Q: What is the target, and where does the binder sit?

A: It is a DUF3885 domain-containing protein from Ornithinimicrobium humiphilum. A 64-residue helical minibinder lies against a site mixing aromatic, aliphatic and charged side chains. All structures and binding effects here are computed, not measured.

Q: These are the starting sequences.

Target: MTRSWDLHWPDSEPLGWVLRQNWPDRWVRFHSLPGSKRYADTEDERAEILRRHRTVLADLHGSDAADLLVISTQWGIPAPNHAPFDPDGAWPWRIVLNPLDREAGPIYCWVQSEVDEQALNAILLNAADDKGQFVIADKGLSWLYCPYDGGADVLVGGPEERDSLRDRYSDWLSALESGL

Binder: MRKIENAVKKVMKFLKDHGYEDGSSFSYEELIKIAKKYADKAGSGEELFYLALKKVLELIRERR

A model of the two together, with the target as the first chain:
């Protein structure tokens, strides 16, 4: 896992906003709700968040969640003793320096595999509520899907693949010049 | 507003947990103003927390 990450995403922490900054030509962002709405207030809006995330994930990988990896991260002083979402299903992967400031402390990275559909939906909804930091990937780490409150950062193999994905879901793009 | 409020709560908790004496010298309203400056530069609430915390730590260092 470490070797595949360092091959595809060298010198990058598994954080969507770091990946966006390091790989702008491999990056695209999509809104999770219409009208740039950030948080769901209804069950219909929660269903729309899931639908958009699952649509893009299916395009990247397919509909079977079982072959996905989910990376989750925690800031830790004191050091955490378990993963933030599925403590029995995740294993420790690495500890990285906080990219923002050394005073913010280390970041603990956890990985889980064989995520079923129910667990994937729970991860996506927790991300939408700002209740965790997640990166979803294929086992080869060739693409990264980073859901969060209001949208997702998507990282792919190169600018041609990025442009193709951006064109397919252009209705979900930000109107802002920054893309956010 | 929820993104900004959540980021400020995280900054307050961080300062308390890490023993920053100067943390109590920032009012909730001051922290909201700081976080608002970065809201459009941050995609996620976590990114906003990072940017706001960085600025707060810079201000604390400048006061020393």
């Amino acid at each position: 896992m470490t070797r595949s990450w360092d091959l595809h995403w060298p010198d990058s922490e598994p954080l969507g906003w770091v990946l966006r900054q390091n790989w702008p030509d491999r990056w695209v962002r999509f809104h999770s709700l219409p009208g740039s709405k950030r948080y769901a207030d209804t069950e219909d809006e929660r269903a729309e968040i899931l639908r958009r995330h699952r649509t893009v994930l299916a395009d990247l990988h397919g509909s079977d969640a079982a072959d996905l990896l989910v990376i989750s991260t925690q800031w830790g002083i004191p050091a955490p003793n378990h993963a933030p979402f599925d403590p029995d299903g995740a294993w420790p992967w690495r500890i990285v320096l906080n990219p923002l400031d050394r005073e913010a402390g280390p970041i603990y990275c956890w990985v889980q595999s064989e995520v079923d559909e129910q667990a994937l939906n729970a991860i996506l909804l927790n991300a939408a509520d700002d209740k965790g930091q997640f990166v979803i990937a294929d086992k080869g780490l060739s693409w990264l899907y980073c859901p969060y409150d209001g949208g997702a950062d998507v990282l792919v193999g190169g600018p041609e693949e990025r442009d193709s994905l951006r064109d397919r879901y252009s209705d979900w793009l930000s109107a802002l010049e920054s893309g956010l | 507003m929820r993104k900004i409020e959540n980021a400020v709560k995280k900054v307050m908790k961080f300062l308390k947990d890490h023993g920053y004496e100067d943390g109590s010298s920032f009012s909730y309203e001051e922290l909201i103003k700081i976080a608002k400056k970065y809201a459009d530069k941050a995609g996620s609430g976590e990114e906003l927390f990072y940017l706001a915390l960085k600025k707060v730590l810079e201000l604390i260092r400048e006061r020393r």

Which residues form the site?

A: The target offers W17, W75, I77 and L100 as nonpolar surfaces, along with Y39 and Y148, basic R20 and R38, and acidic D41, D101, E103, D130 and D149. Substitutions are always in the binder, and each variant is built from and compared with the best design so far.

Q: What does K10L do?

A: It is predicted to weaken binding sharply. K10, in the binder's first helix, forms a salt bridge with the target's D130, while leucine finds no lasting partner. That charge pair appears important.

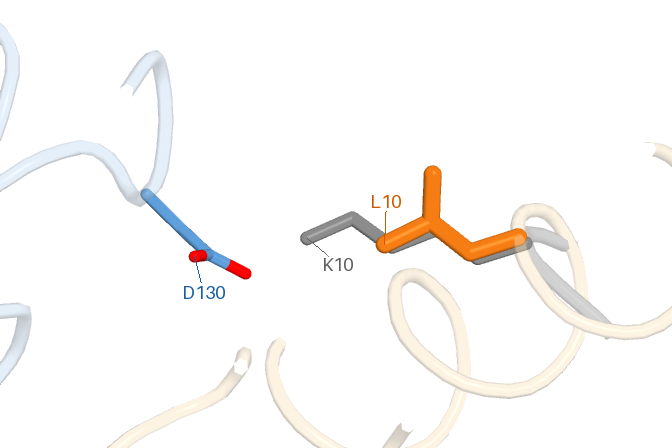
K10L near D130, with the old side chain gray, the new one orange and target residues blue. In every panel, a dashed line is a polar contact in that particular model; some don't hold up in repeat predictions, and the text doesn't count them.

Q: And K54N, in the third helix?

A: The modelled interaction is essentially unchanged. Both side chains rest against the target's L100, so that contact does not seem to need a positive charge.

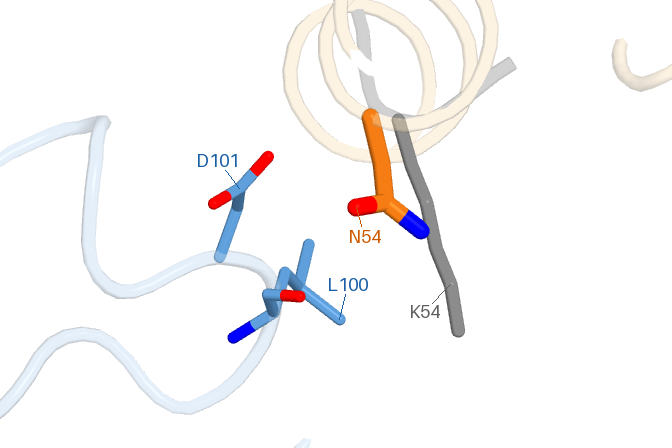
K54N beside the target's L100 and D101.

Q: What about S44D, E46N, Y50F and L57I together?

A: This variant scores far below the starting design. The binder's F50 keeps tyrosine's contacts with the target's W17, W75 and L100, but D44 brings a negative charge near the target's D153. The binder's R61 also loses its salt bridge to D101. Repulsion may contribute, though no substitution is isolated.

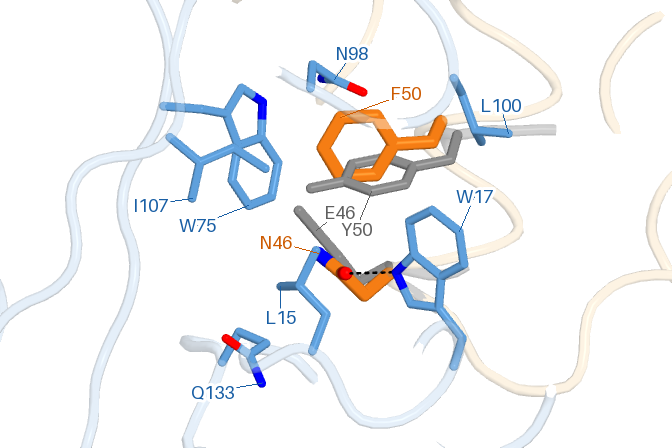
Y50F and E46N among target residues including W17, W75, L100 and Q133.

Q: How do N6A, K41E, S44T and Y50L fare?

A: The modelled interaction gets much weaker, and the binder has no reliable placement. Its S44 originally leans on the target's Y148, and its Y50 on W17, W75 and L100. Disturbing either could matter, but there are no trustworthy new contacts to compare.

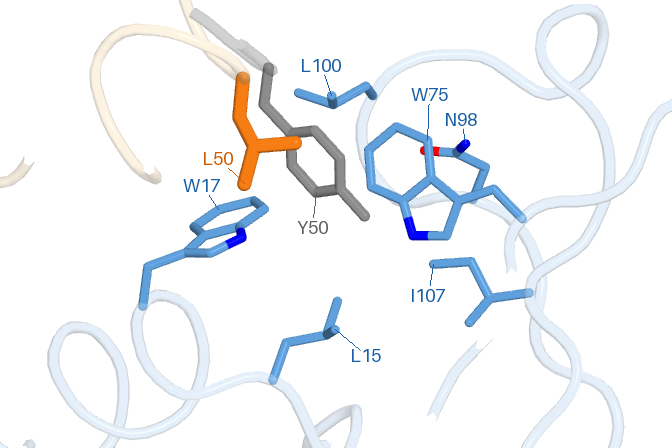
Y50L with target residues including W17, W75 and L100.

Q: What happens with R2M, F14H, Y20E and G43P?

A: They are predicted to weaken binding. In its loop, the binder's P43 gains packing against the target's R20, Y148 and L180. However, M2 loses the salt bridge to the target's D41, H14 the contact with W75, and E20 the hydrogen bond to E103. Together, the losses may outweigh the gain.

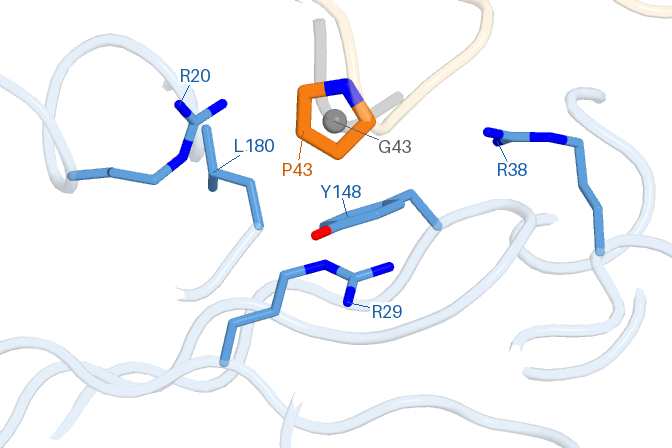
G43P amid the target's R20, R29, R38, Y148 and L180.

Q: And F14A, D40V, E47M and L57R?

A: The variant scores below the starting design. The binder's M47 still touches the target's W17 but cannot pair with R20 as glutamate does, and the small A14 no longer reaches A104. The binder's R57 gains a salt bridge to D101 while R61 loses its own, which looks like a trade with little profit.

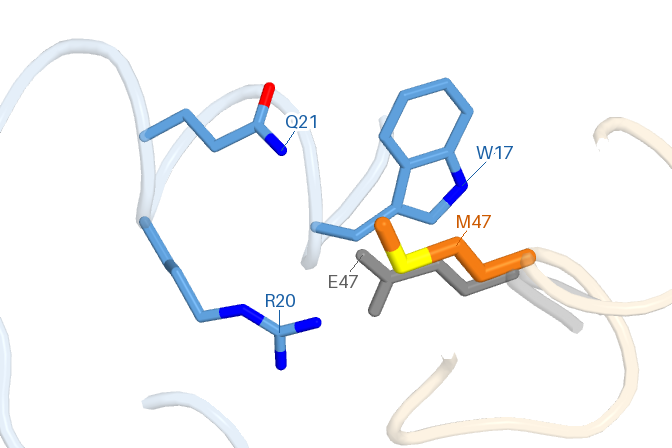
E47M next to the target's W17, R20 and Q21.

Q: What comes of K3N, N6D, F49Y and R61Y?

A: Predicted binding is much weaker, with no dependable binding position. In the starting design, the binder's F49 lies against the target's W75, and R61 pairs with D101 and E103. The new D6 might also be repelled by the target's D130, but the cause is unresolved.

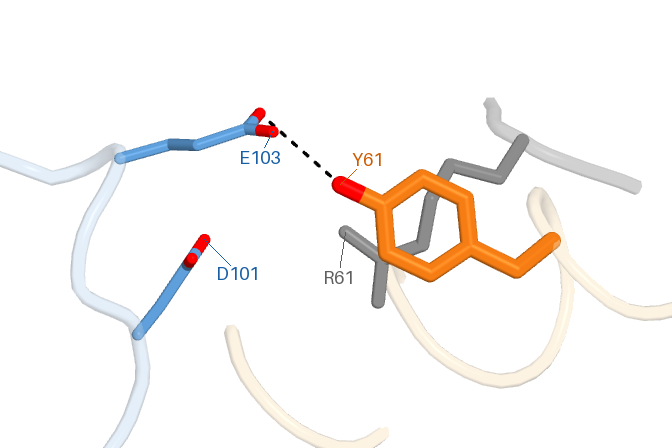
R61Y by the target's D101 and E103.

Q: How about R2Y, K3L, G45S and K54V?

A: These score far below the starting design, and the binder's placement is uncertain. Beforehand, its R2 and K3 meet the target's Y39, its G45 backbone hydrogen-bonds to D149, and its K54 touches L100. Several parts of the interface change at once, so none can be singled out.

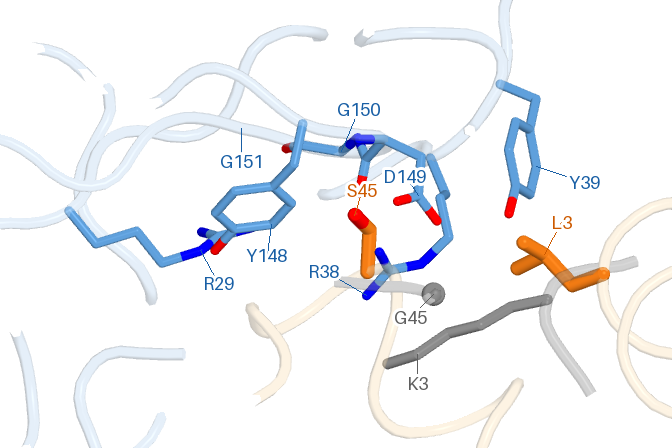
K3L and G45S laid onto the earlier design's pose, near target residues including R38, Y39 and D149.

Q: What does R61Y do alone?

A: It leaves predicted binding about level. The binder loses this position's salt bridges to the target's D101 and E103, while its E46 picks up W17 and its Y50 picks up P99. Those bridges seem dispensable, and R61Y alone does not account for the earlier drop.

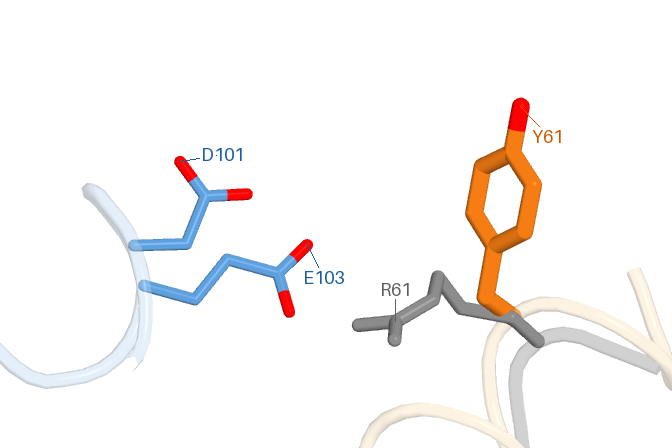
R61Y alone, with the target's D101 and E103.

Q: And K3F, in the first helix?

A: The modelled interaction gets stronger, making this the best design so far. Lysine puts a positive charge beside the target's R38. Phenylalanine keeps the packing on R38, though not on Y39, and the binder's E46 gains a hydrogen bond to W75. Relief of repulsion is a plausible reason. K3N and K3L remove the charge too, but their companion substitutions may mask any benefit.

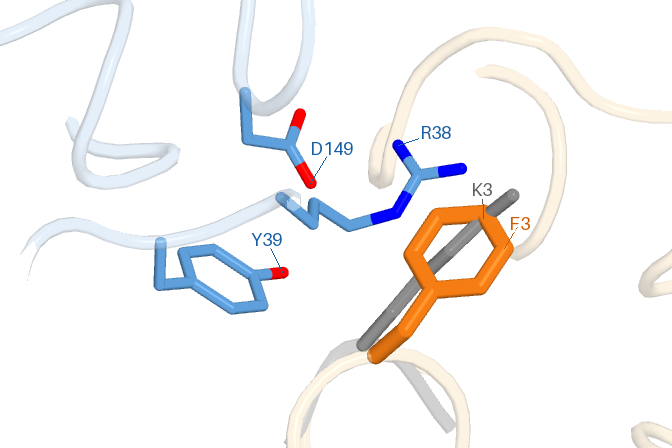
K3F near the target's R38, Y39 and D149.

Q: What do M1G, H18M, G45T and Y50A do on top of that?

A: They are predicted to strengthen binding, and all four carry forward with K3F. At the start of the third helix, T45 keeps glycine's backbone bond to the target's D149, adds hydrogen bonds to Y39 and D149, and packs against D130. The binder's A50 touches W17, W75 and L100 despite its size, M18 retains I77, and G1 stays off the interface. The binder's N6 also gains a hydrogen bond to Y39, and its K54 one to the L100 backbone. Threonine's network and a closer fit around alanine could both help, but the credit cannot be divided.

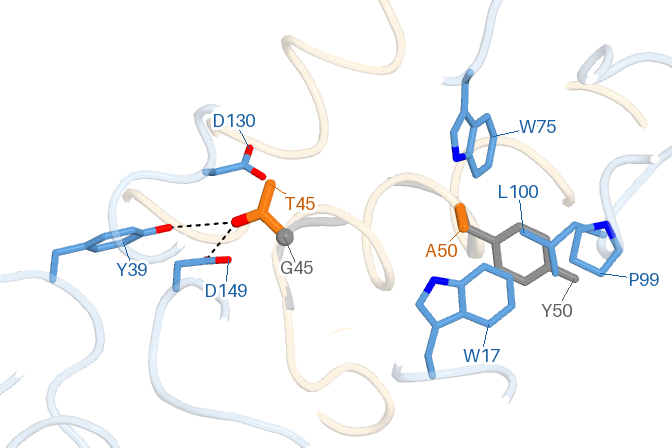
Y50A and G45T among target residues including W17, Y39, W75, L100, D130 and D149.

Q: What about F3A, N6T, Y20W and R64I?

A: This variant scores about even with the best design so far and is not kept. The binder's A3 still touches the target's R38, suggesting a ring is not essential there. T6 and W20 give up hydrogen bonds to the target's Y39 and E103, perhaps offset by new packing around I77.

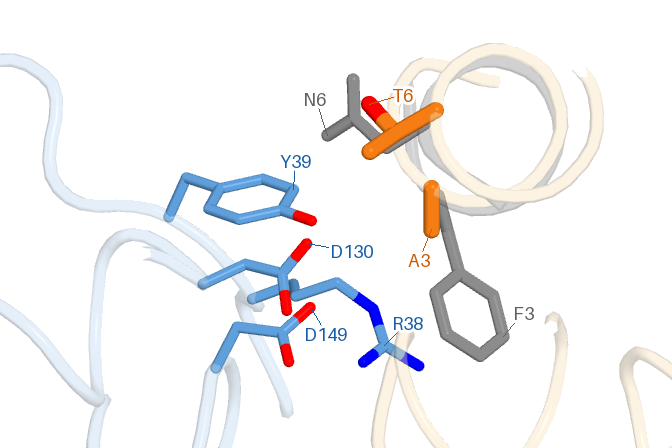
F3A and N6T with the target's R38, Y39, D130 and D149.

Q: How does T45H fare?

A: The modelled interaction gets weaker. Histidine keeps the backbone bond to the target's D149 and hydrogen-bonds to D130, but lacks threonine's side-chain bonds to Y39 and D149. The binder's K10 also loses its salt bridge to D130, R2 its bridge to D41, and N6 its bond to Y39. The bulkier ring probably disrupts this polar cluster.

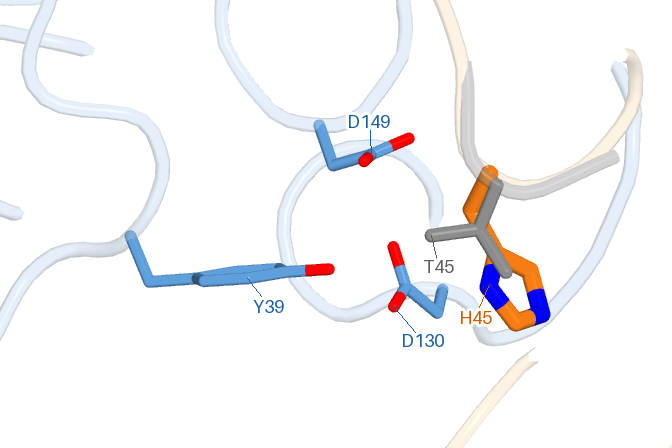
T45H beside the target's Y39, D130 and D149.

Q: And D17A, S44I, L51Y and K54D?

A: The variant scores far below the best design so far, and no convincing arrangement emerges. It replaces the binder's S44, which rests on the target's Y148, and K54, which packs and hydrogen-bonds at L100. Crowding from I44, or repulsion between D54 and the target's D101, is possible but unconfirmed.

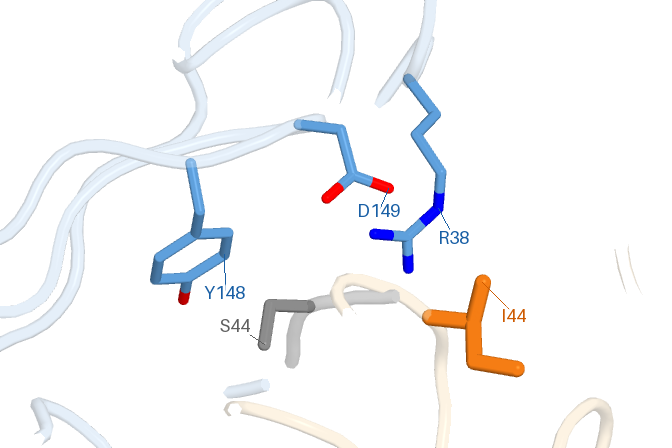
S44I laid onto the earlier design's pose, by the target's R38, Y148 and D149.

Q: What does R2Y do alone?

A: Predicted binding hardly moves, so R2 stays. Arginine packs on the target's Y39 and pairs with D41, whereas tyrosine only grazes Y39. The contacts do not explain why this costs so little.

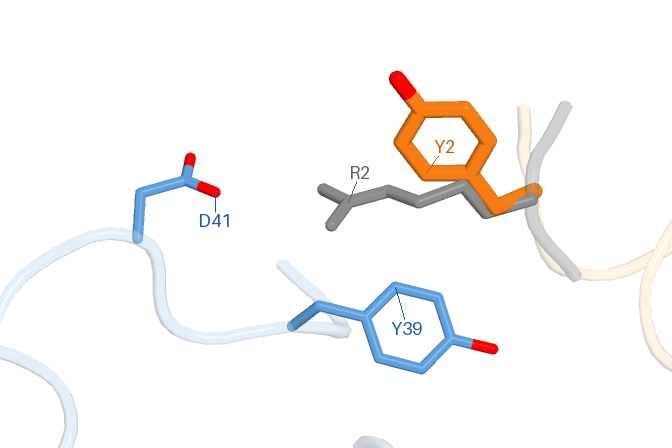
R2Y near the target's Y39 and D41.

Q: Which design is best overall?

A: The one carrying M1G, K3F, H18M, G45T and Y50A. It scores above the start, and its interface is predicted with confidence.

Final binder: GRFIENAVKKVMKFLKDMGYEDGSSFSYEELIKIAKKYADKAGSTEELFALALKKVLELIRERR

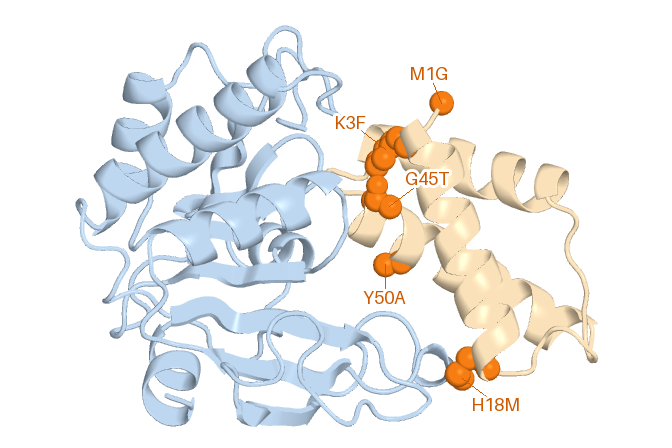
The final complex, with the target pale blue, the binder pale orange and side chains that differ from the start as orange spheres.

Q: What does this target want from a binder?

A: The predictions favor lysine at binder position 10, paired with the target's D130, an uncharged residue such as phenylalanine at position 3 beside R38, and threonine over histidine at position 45, bonding to Y39 and D149. In the best design, the binder's F14, F49, A50 and L53 cover the target's W75, and its E47 pairs with R20, though these are not tested singly. The salt bridges from binder positions 2 and 61 appear optional.

The predictions argue against losing the K10 charge pair, placing a positive charge beside the target's R38, or putting a bulky ring at binder position 45. Replacing the binder's S44 also deserves caution: every variant that does so scores far lower, although always alongside other substitutions.